Side-chain substitutions in a nanobody against a YCII-related protein

The target is a YCII-related domain-containing protein from Burkholderiales, or possibly one domain of it.

Target sequence: MEFVLAFQQPPNVYETYADLLKGQQVSLAWKQYMGALAAAGVMRAGRQLDPRNASTVRVRDGQRQGQDGPSPDAHALFGGFVVINVETQAEALHWAELNPNSSAGYTEVIPVLTIIHA

Starting nanobody, numbered sequentially along the chain: EVQLVESGGGLVQAGGSLRLSCAASGSISSALFVGWYRQAPGKQRVVVASIINSGSILYSNSVKGRFTISRDNAKNTVYLQMNSLKPEDTAVYYCWLLGPDWRSYWGQGTQVTVSS

Here is the predicted structure of the unmutated complex.
Amino acid sequence: MEFVLAFQQPPNVYETYADLLKGQQVSLAWKQYMGALAAAGVMRAGRQLDPRNASTVRVRDGQRQGQDGPSPDAHALFGGFVVINVETQAEALHWAELNPNSSAGYTEVIPVLTIIHA
Amino acid sequence: EVQLVESGGGLVQAGGSLRLSCAASGSISSALFVGWYRQAPGKQRVVVASIINSGSILYSNSVKGRFTISRDNAKNTVYLQMNSLKPEDTAVYYCWLLGPDWRSYWGQGTQVTVSS
Repeated sequence: MEFVLAFQQPPNVYETYADLLKGQQVSLAWKQYMGALAAAGVMRAGRQLDPRNASTVRVRDGQRQGQDGPSPDAHALFGGFVVINVETQAEALHWAELNPNSSAGYTEVIPVLTIIHA
Repeated sequence: EVQLVESGGGLVQAGGSLRLSCAASGSISSALFVGWYRQAPGKQRVVVASIINSGSILYSNSVKGRFTISRDNAKNTVYLQMNSLKPEDTAVYYCWLLGPDWRSYWGQGTQVTVSS
């Protein structure tokens, strides 16, 4: 089964990314986490993201509405994701607890829908 | 730099039991992940059982209810108690440790062979 692990961080965590040394440490932590998933044989894809430089767009009544920044309704910023292939959701939760951003954020564990074509 | 040495493998009849041990050369108390993987001939290495730093324990569906993982931090040792063994459990069993620095360490493996 495939799961997306979506890593959410409070916005203030990104103030440490502006510090060059701390930014390098965070990037290394993500590389190490993805490396551990690969070593375990479950890694399919993953990217660290830059949500502070995101844009938000919606369409209402045929009108495009957009703004710089993440969704105004978000309580946390979408900092990255992995796609993993594991036997069970419990296995995916196990990896989610080990995420590199664990102390200040949270991880959504989202099963990937299986599309079957006849 | 951590070295892992597995022991306790061997030949056993179906329905029997074995206890695997994994002795670490360093502390396991701060490890992010300690656990057991197995690799059957021609197959990928897959998780059998693990303990992560939160204390959460995982078992694969194929061993749940039959195998028990445990650890002794004072002895820097991880155990796998394997009961009600089946021929399908035949594999090389590897200990795996993920250190607090995110470095991965594998043991050399111990063979478990379950005859019918």

All structures and outcomes here come from computation, and none is measured in an assay.

Introduced into this binder, W102Y is predicted to be a neutral change for binding. Trp102, in CDR3, lies against the target's Gln32, Tyr33 and Ala36. Tyrosine keeps the Gln32 and Tyr33 contacts, trades Ala36 for Pro100 and forms a hydrogen bond to the backbone of the target's Leu98. Elsewhere, the binder's Ser56 loses its hydrogen bond to the target's Glu97. Gains and losses appear to cancel, and the starting sequence remains the working design.

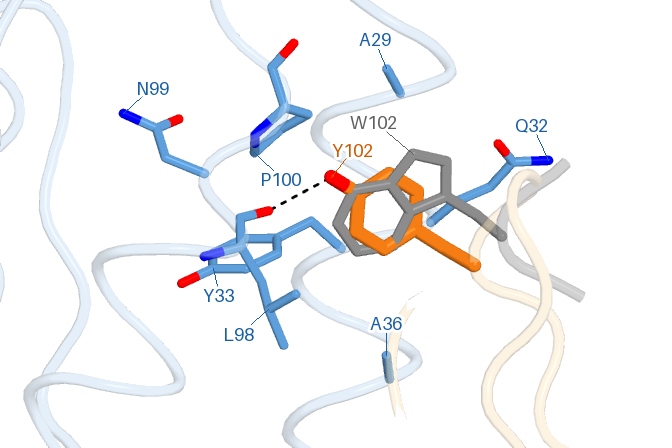
W102Y near the target's Gln32, Tyr33, Ala36, Leu98 and Pro100, with the old side chain in gray, the new one in orange and target residues in blue. These views use one predicted model apiece and draw its polar contacts as dashes; a bond that most other predictions lack is treated as absent in the text.

Following I52Y and S54T, the complex with the target is predicted to be less stable. In CDR2, Ile52 rests against the target's His94, Glu97 and Leu98, while Ser54 forms a hydrogen bond to Glu97. The candidate has no reliably modelled binding position. A large ring may crowd the site, or threonine's extra methyl group may disturb the hydrogen bond, but the two effects cannot be separated. Neither substitution is kept.

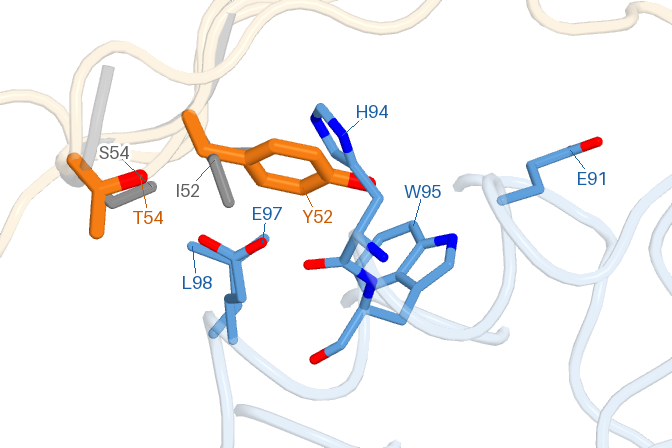
I52Y and S54T laid onto the working design's pose, near the target's His94, Glu97 and Leu98.

Against the target, I52F with I57L makes for a worse predicted binder. This candidate also puts a ring in place of Ile52, and it alters a CDR2 residue that only grazes the target's His94. Its placement is too uncertain for new contacts to be read. Suspicion falls on the aromatic ring, although I57L may contribute, and both substitutions are dropped.

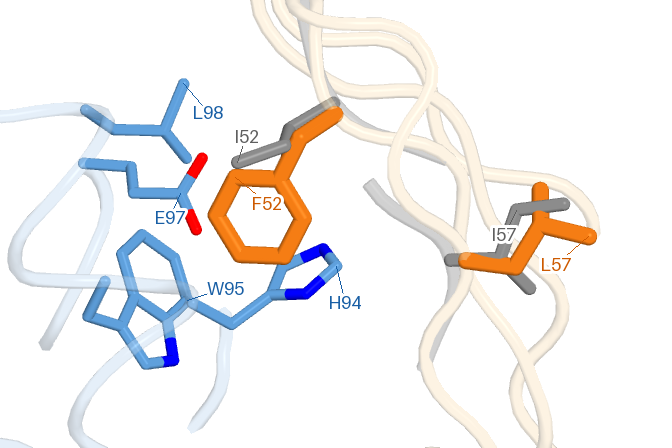
I52F and I57L laid onto the working design's pose, near the target's His94, Trp95, Glu97 and Leu98.

For the binder carrying I52L, the computed association with the target is disfavored relative to the working design. Leucine has the size and nonpolar character of isoleucine but branches one carbon farther from the backbone. Even this small change leaves no dependable arrangement against the target's His94, Glu97 and Leu98. Shape seems to matter among the present neighbors, and Ile52 stays.

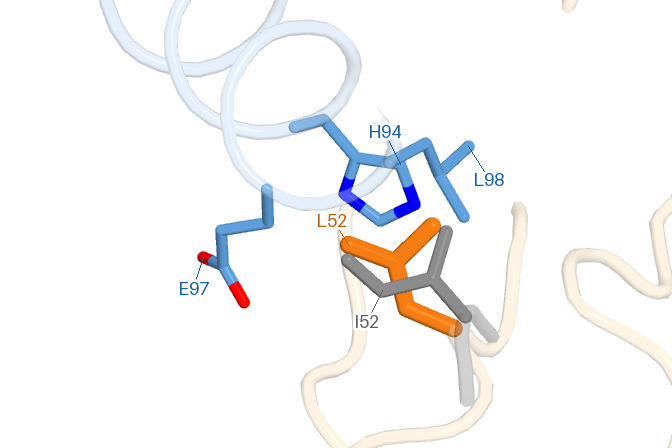
I52L laid onto the working design's pose, beside the target's His94, Glu97 and Leu98.

As long as L32A is included, the binder is expected to underperform the working design. Leu32, in CDR1, only brushes the target's Leu98, yet shortening it leaves the binding position uncertain. So faint a contact does not explain the result. The leucine may help support its own loop, and it is retained.

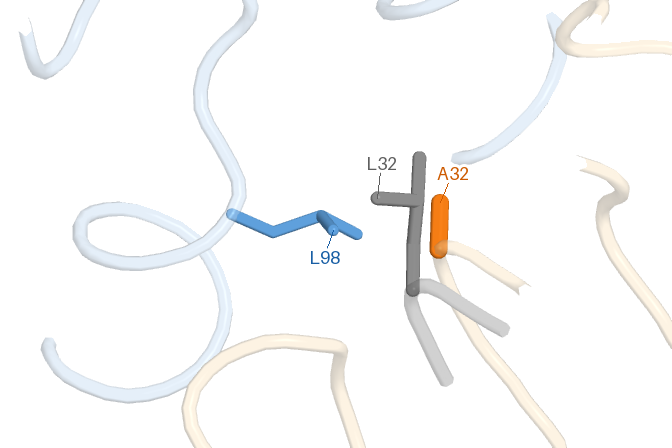
L32A in the binder, near the target's Leu98.

The calculations indicate that I52H with L58T disfavors complex formation. The binder's Leu58, in CDR2, covers Ala90, Glu91 and His94 on a target helix, with Ile52 farther along the same helix. Both hydrocarbon side chains become more polar, and no convincing complex emerges. Lost nonpolar packing is a plausible cause, though it cannot be assigned to either position. The pair is discarded.

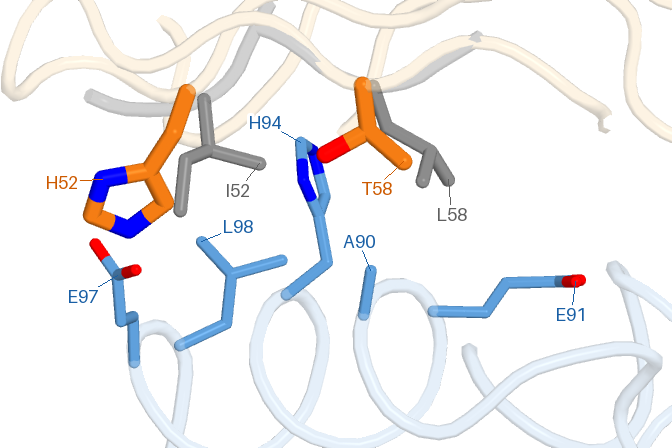
I52H and L58T laid onto the working design's pose, near the target's Ala90, Glu91, His94, Glu97 and Leu98.

Introduced into this binder, F33N is a predicted setback for binding. Phe33, in CDR1, leans on the target's His94. Asparagine replaces its broad nonpolar surface with a small amide, and the candidate cannot be placed with confidence. This suggests that the position needs hydrophobic character, and the substitution is not kept.

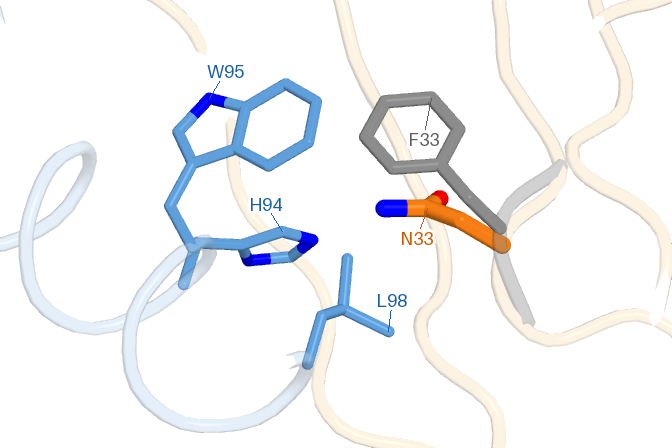
F33N laid onto the working design's pose, facing the target's His94, Trp95 and Leu98.

Following D101T and S104D, the modelled complex is less stable. Both CDR3 positions are peripheral, with Asp101 just reaching the target's Gln32 and Ser104 just reaching its Ala39. The pair moves a negative charge along the loop and leaves no trustworthy binding geometry. A carboxylate would be a poor partner for alanine's methyl group, but the contacts do not establish a cause. The working design is unchanged.

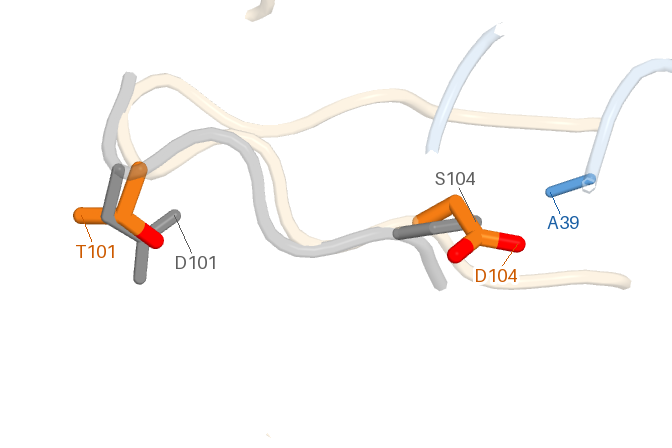
D101T and S104D in the binder, with the target's Ala39.

Against the target, F33Y with L98M makes for a worse binder in the prediction. The first substitution adds a hydroxyl to the ring beside the target's His94. The second puts a longer, more flexible chain in place of the binder's Leu98, a CDR3 residue touching the target's Ala36. The resulting orientation is uncertain, and either change could be responsible. Neither is carried forward.

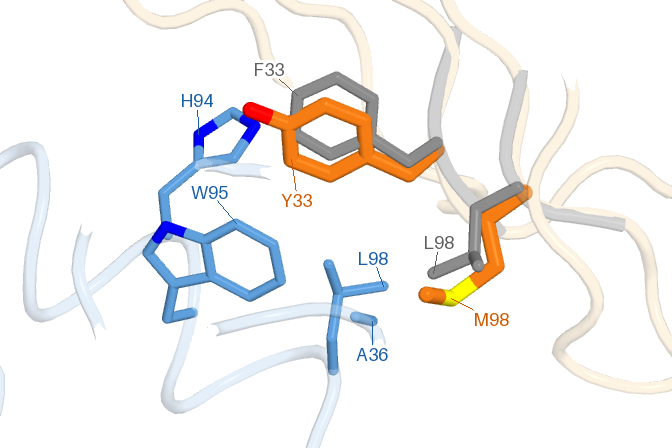
F33Y and L98M laid onto the working design's pose, near the target's Ala36, His94, Trp95 and Leu98.

For the binder carrying I52T, association is predicted to be disfavored relative to the working design. Threonine branches at the same point as isoleucine but is shorter and bears a hydroxyl. No well-defined complex results. Branching alone is evidently not enough, and the surface formed by the target's His94, Glu97 and Leu98 probably needs a fuller hydrocarbon side chain. Ile52 remains.

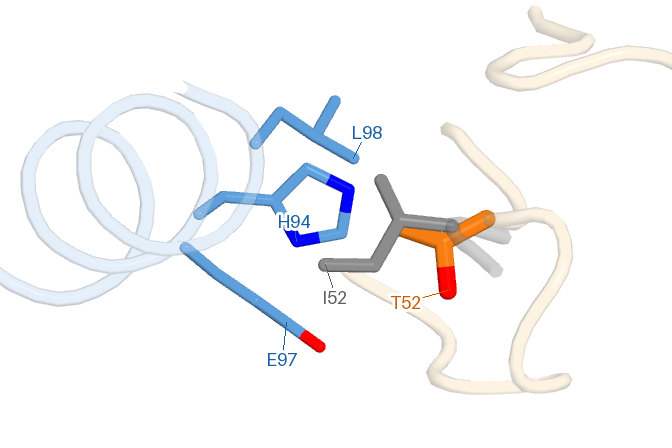
I52T beside the target's His94, Glu97 and Leu98.

As long as W102S is included, the binder is predicted to fall short of the working design. Serine is too small to span the target's Gln32, Tyr33 and Ala36 as tryptophan does, and the candidate finds no consistent place on the target. Since tyrosine is tolerated in this same background, the likely requirement is a broad aromatic surface. Trp102 is kept.

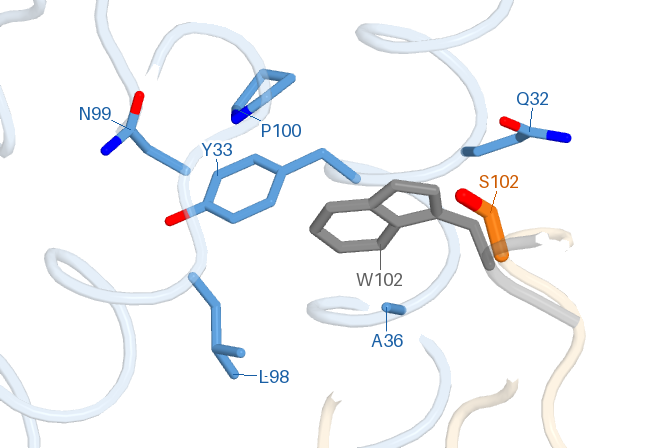
W102S laid onto the working design's pose, near the target's Gln32, Tyr33 and Ala36.

The calculations indicate that F33M favors complex formation. Where phenylalanine meets the target's His94, methionine reaches its Trp95 and Leu98. The binder's Ser50, already hydrogen-bonded to His94, now also nestles against it. A flexible, nonpolar chain seems to fit this hydrophobic patch better than a rigid ring, while supplying the surface that asparagine lacks. F33M enters the working design.

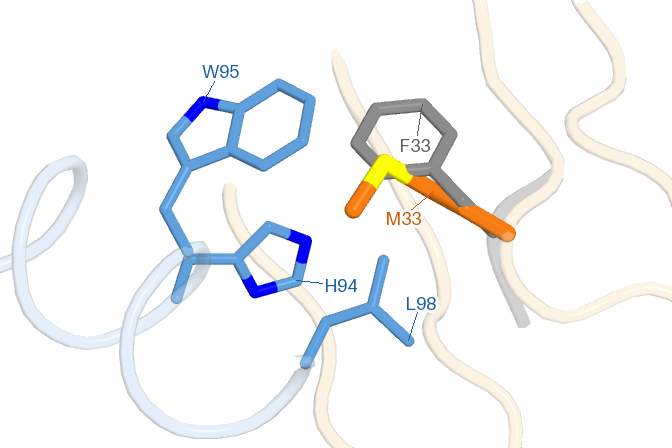
F33M facing the target's His94, Trp95 and Leu98.

Introduced into the binder that now carries Met33, I52L is a predicted improvement for binding. Leucine touches the same target residues as isoleucine, His94, Glu97 and Leu98, so the gain presumably lies in finer details of fit. The same substitution is unfavorable alongside Phe33, and only position 33 differs between the two backgrounds. Both positions border the target's Leu98, and methionine may leave room for leucine's branch. A rejected substitution can thus deserve another test once a neighbor changes. I52L is carried forward.

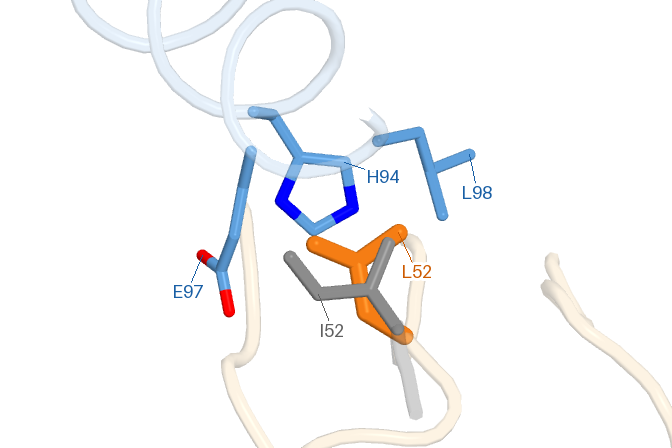
I52L against the target's His94, Glu97 and Leu98.

Following W102Y in this updated background, the complex is predicted to be less stable. Tyrosine again holds the target's Gln32 and Tyr33, exchanges Ala36 for Pro100 and bonds to the backbone of its Leu98, and the binder's Ser56 again loses its bond to Glu97. This time the close packing of the binder's Ser50 against His94 is lost as well. The starting design has no such packing to lose, which may explain the different outcomes. Trp102 stays.

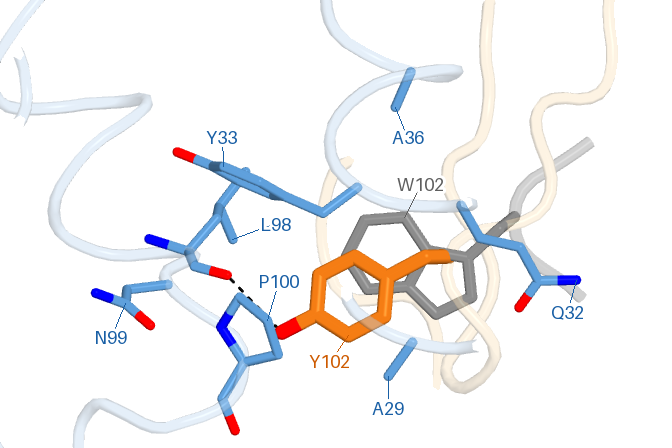
W102Y near the target's Gln32, Tyr33, Ala36, Leu98 and Pro100.

Against the target, S54R with L58F makes for a worse modelled binder. Arginine might be expected to pair with the target's Glu97, but it hardly reaches it, and serine's hydrogen bond is gone. Phe58 meets the same Ala90, Glu91 and His94 as leucine. The binder's Tyr37 gains contact with the target's Ala40, while its Ser50 no longer presses against His94. The larger side chains may shift the binder, though their separate effects are unknown. Both are dropped.

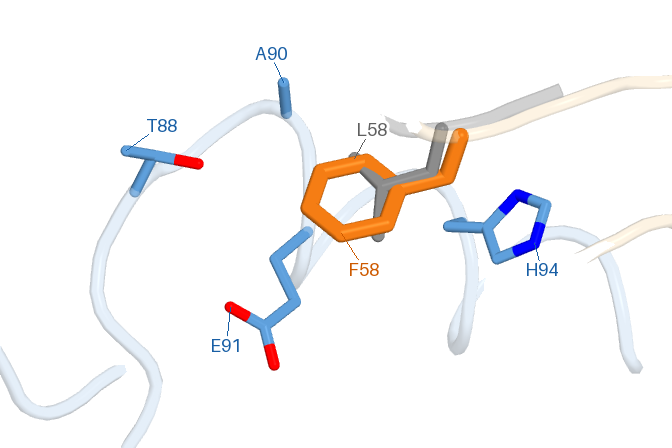
L58F near the target's Thr88, Ala90, Glu91 and His94.

For the binder carrying R103D, the predicted association is disfavored relative to the working design. Neither arginine nor aspartate at this CDR3 position makes a lasting contact with the target, although the binder's Ser50 loses its packing against the target's His94. Direct contacts offer no explanation. Reversing the charge may alter the loop, or add repulsion from the target's acidic residues. Arg103 is retained.

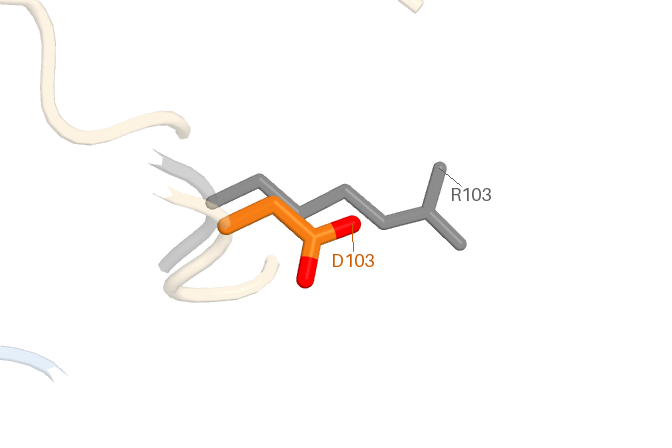
R103D in the binder, with no target residue close enough to be drawn.

As long as D101F is included, the binder is expected to trail the working design. Phenylalanine, like aspartate, only skims the target's Gln32. The binder's Trp102 gains contact with the target's Ala29 and a hydrogen bond to the backbone of its Leu98, and the binder's Tyr37 reaches Ala40. In CDR2, however, Ser50 loses its packing against His94 and Ser56 its bond to Glu97. Those losses appear to outweigh the new contacts, and D101F is set aside.

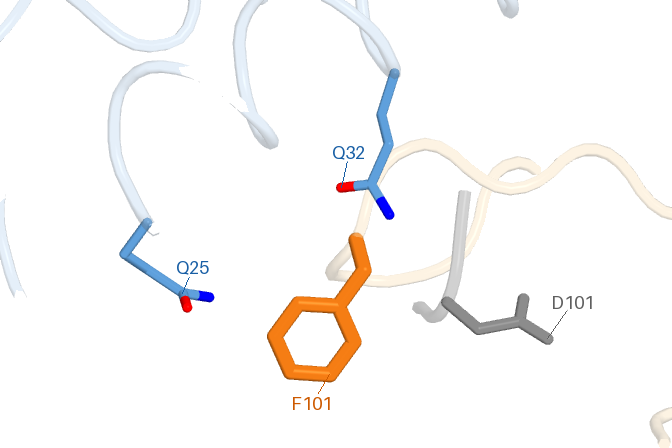
D101F near the target's Gln25 and Gln32.

The calculations indicate that D101G with S104P favors complex formation. Gly101 remains marginal to the target's Gln32, but Pro104 sits against Ala39, which serine only approaches. The binder's Trp96, also in CDR3, leaves the target's Trp95 for Ala39 and Ala40, and Trp102 gains contact with Asn99. Glycine permits unusual backbone turns, while proline restricts the backbone and offers a nonpolar ring, so together they may seat the loop better on the alanine-rich helix. Neither can be credited alone, and both join the working design.

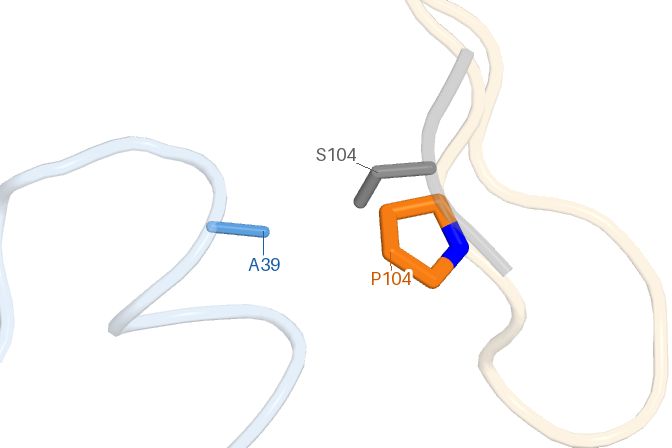
S104P beside the target's Ala39.

Introduced into this binder, L58V is predicted to be a setback for binding. The shorter valine still touches the target's Ala90, Glu91 and His94, but the surroundings rearrange. The binder's Ser56 switches its hydrogen bond from Glu97 to His94, Ser60 bonds to the target's Glu87, and Ser50 loses its packing against His94. The binder's Trp96 regains Trp95 at the expense of Ala39. Leucine's length probably helps set the binder's position on the helix, and Leu58 stays.

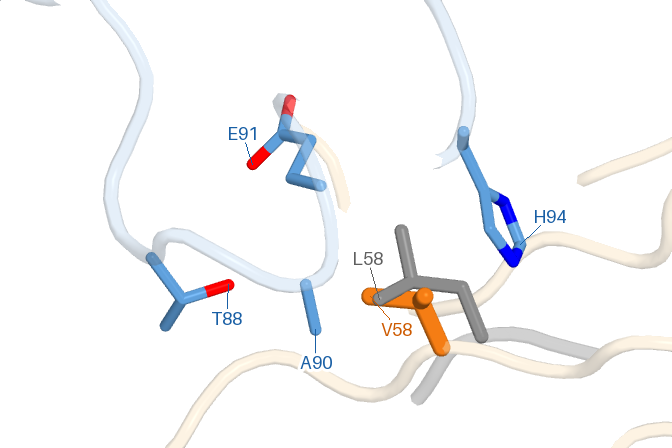
L58V near the target's Thr88, Ala90, Glu91 and His94.

The best design overall carries F33M, I52L, D101G and S104P. It is predicted to bind far better than the starting nanobody, although confidence in its modelled interface is only moderate.

Final sequence: EVQLVESGGGLVQAGGSLRLSCAASGSISSALMVGWYRQAPGKQRVVVASILNSGSILYSNSVKGRFTISRDNAKNTVYLQMNSLKPEDTAVYYCWLLGPGWRPYWGQGTQVTVSS

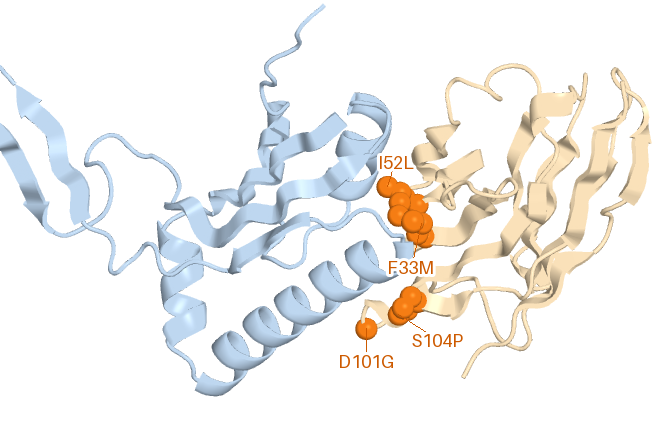
The whole final complex, with the target in pale blue, the binder in pale orange and the side chains that differ from the start as orange spheres.

The predictions favor a binder that covers two neighboring helical surfaces of this target. On the one running from Ala90 to the loop residue Leu98, they favor nonpolar side chains of moderate size: Met33 against the target's Trp95 and Leu98, Leu52 (provided Met33 is present) against His94, Glu97 and Leu98, and Leu58 against Ala90, Glu91 and His94. The framework residue Val47 adds contact with Glu91. Small hydroxyl side chains supply the hydrogen bonds, from Ser50 to His94 and from Ser54 and Ser56 to Glu97.

On the surface from Gln32 to Ala40, the predictions favor a large aromatic residue and a close-fitting CDR3. The binder's Trp102 spans the target's Gln32 and Tyr33 and reaches across to its Leu98 and Asn99. The binder's Leu98 meets Ala36, Trp96 covers Ala39 and Ala40, and Pro104, introduced together with Gly101, rests on Ala39, whose backbone forms a hydrogen bond with the framework residue Trp106.

The predictions argue against small polar residues at binder positions 33, 52 and 102, shortening Leu32 or Leu58, reversing the charge of Arg103 and placing phenylalanine at 101. Rings at 52 or 58 and arginine at 54 are also suspect, though tested only alongside other substitutions. New contacts do not ensure a better predicted binder, particularly when they come at the cost of the fit between the binder's serines and the target's His94 and Glu97.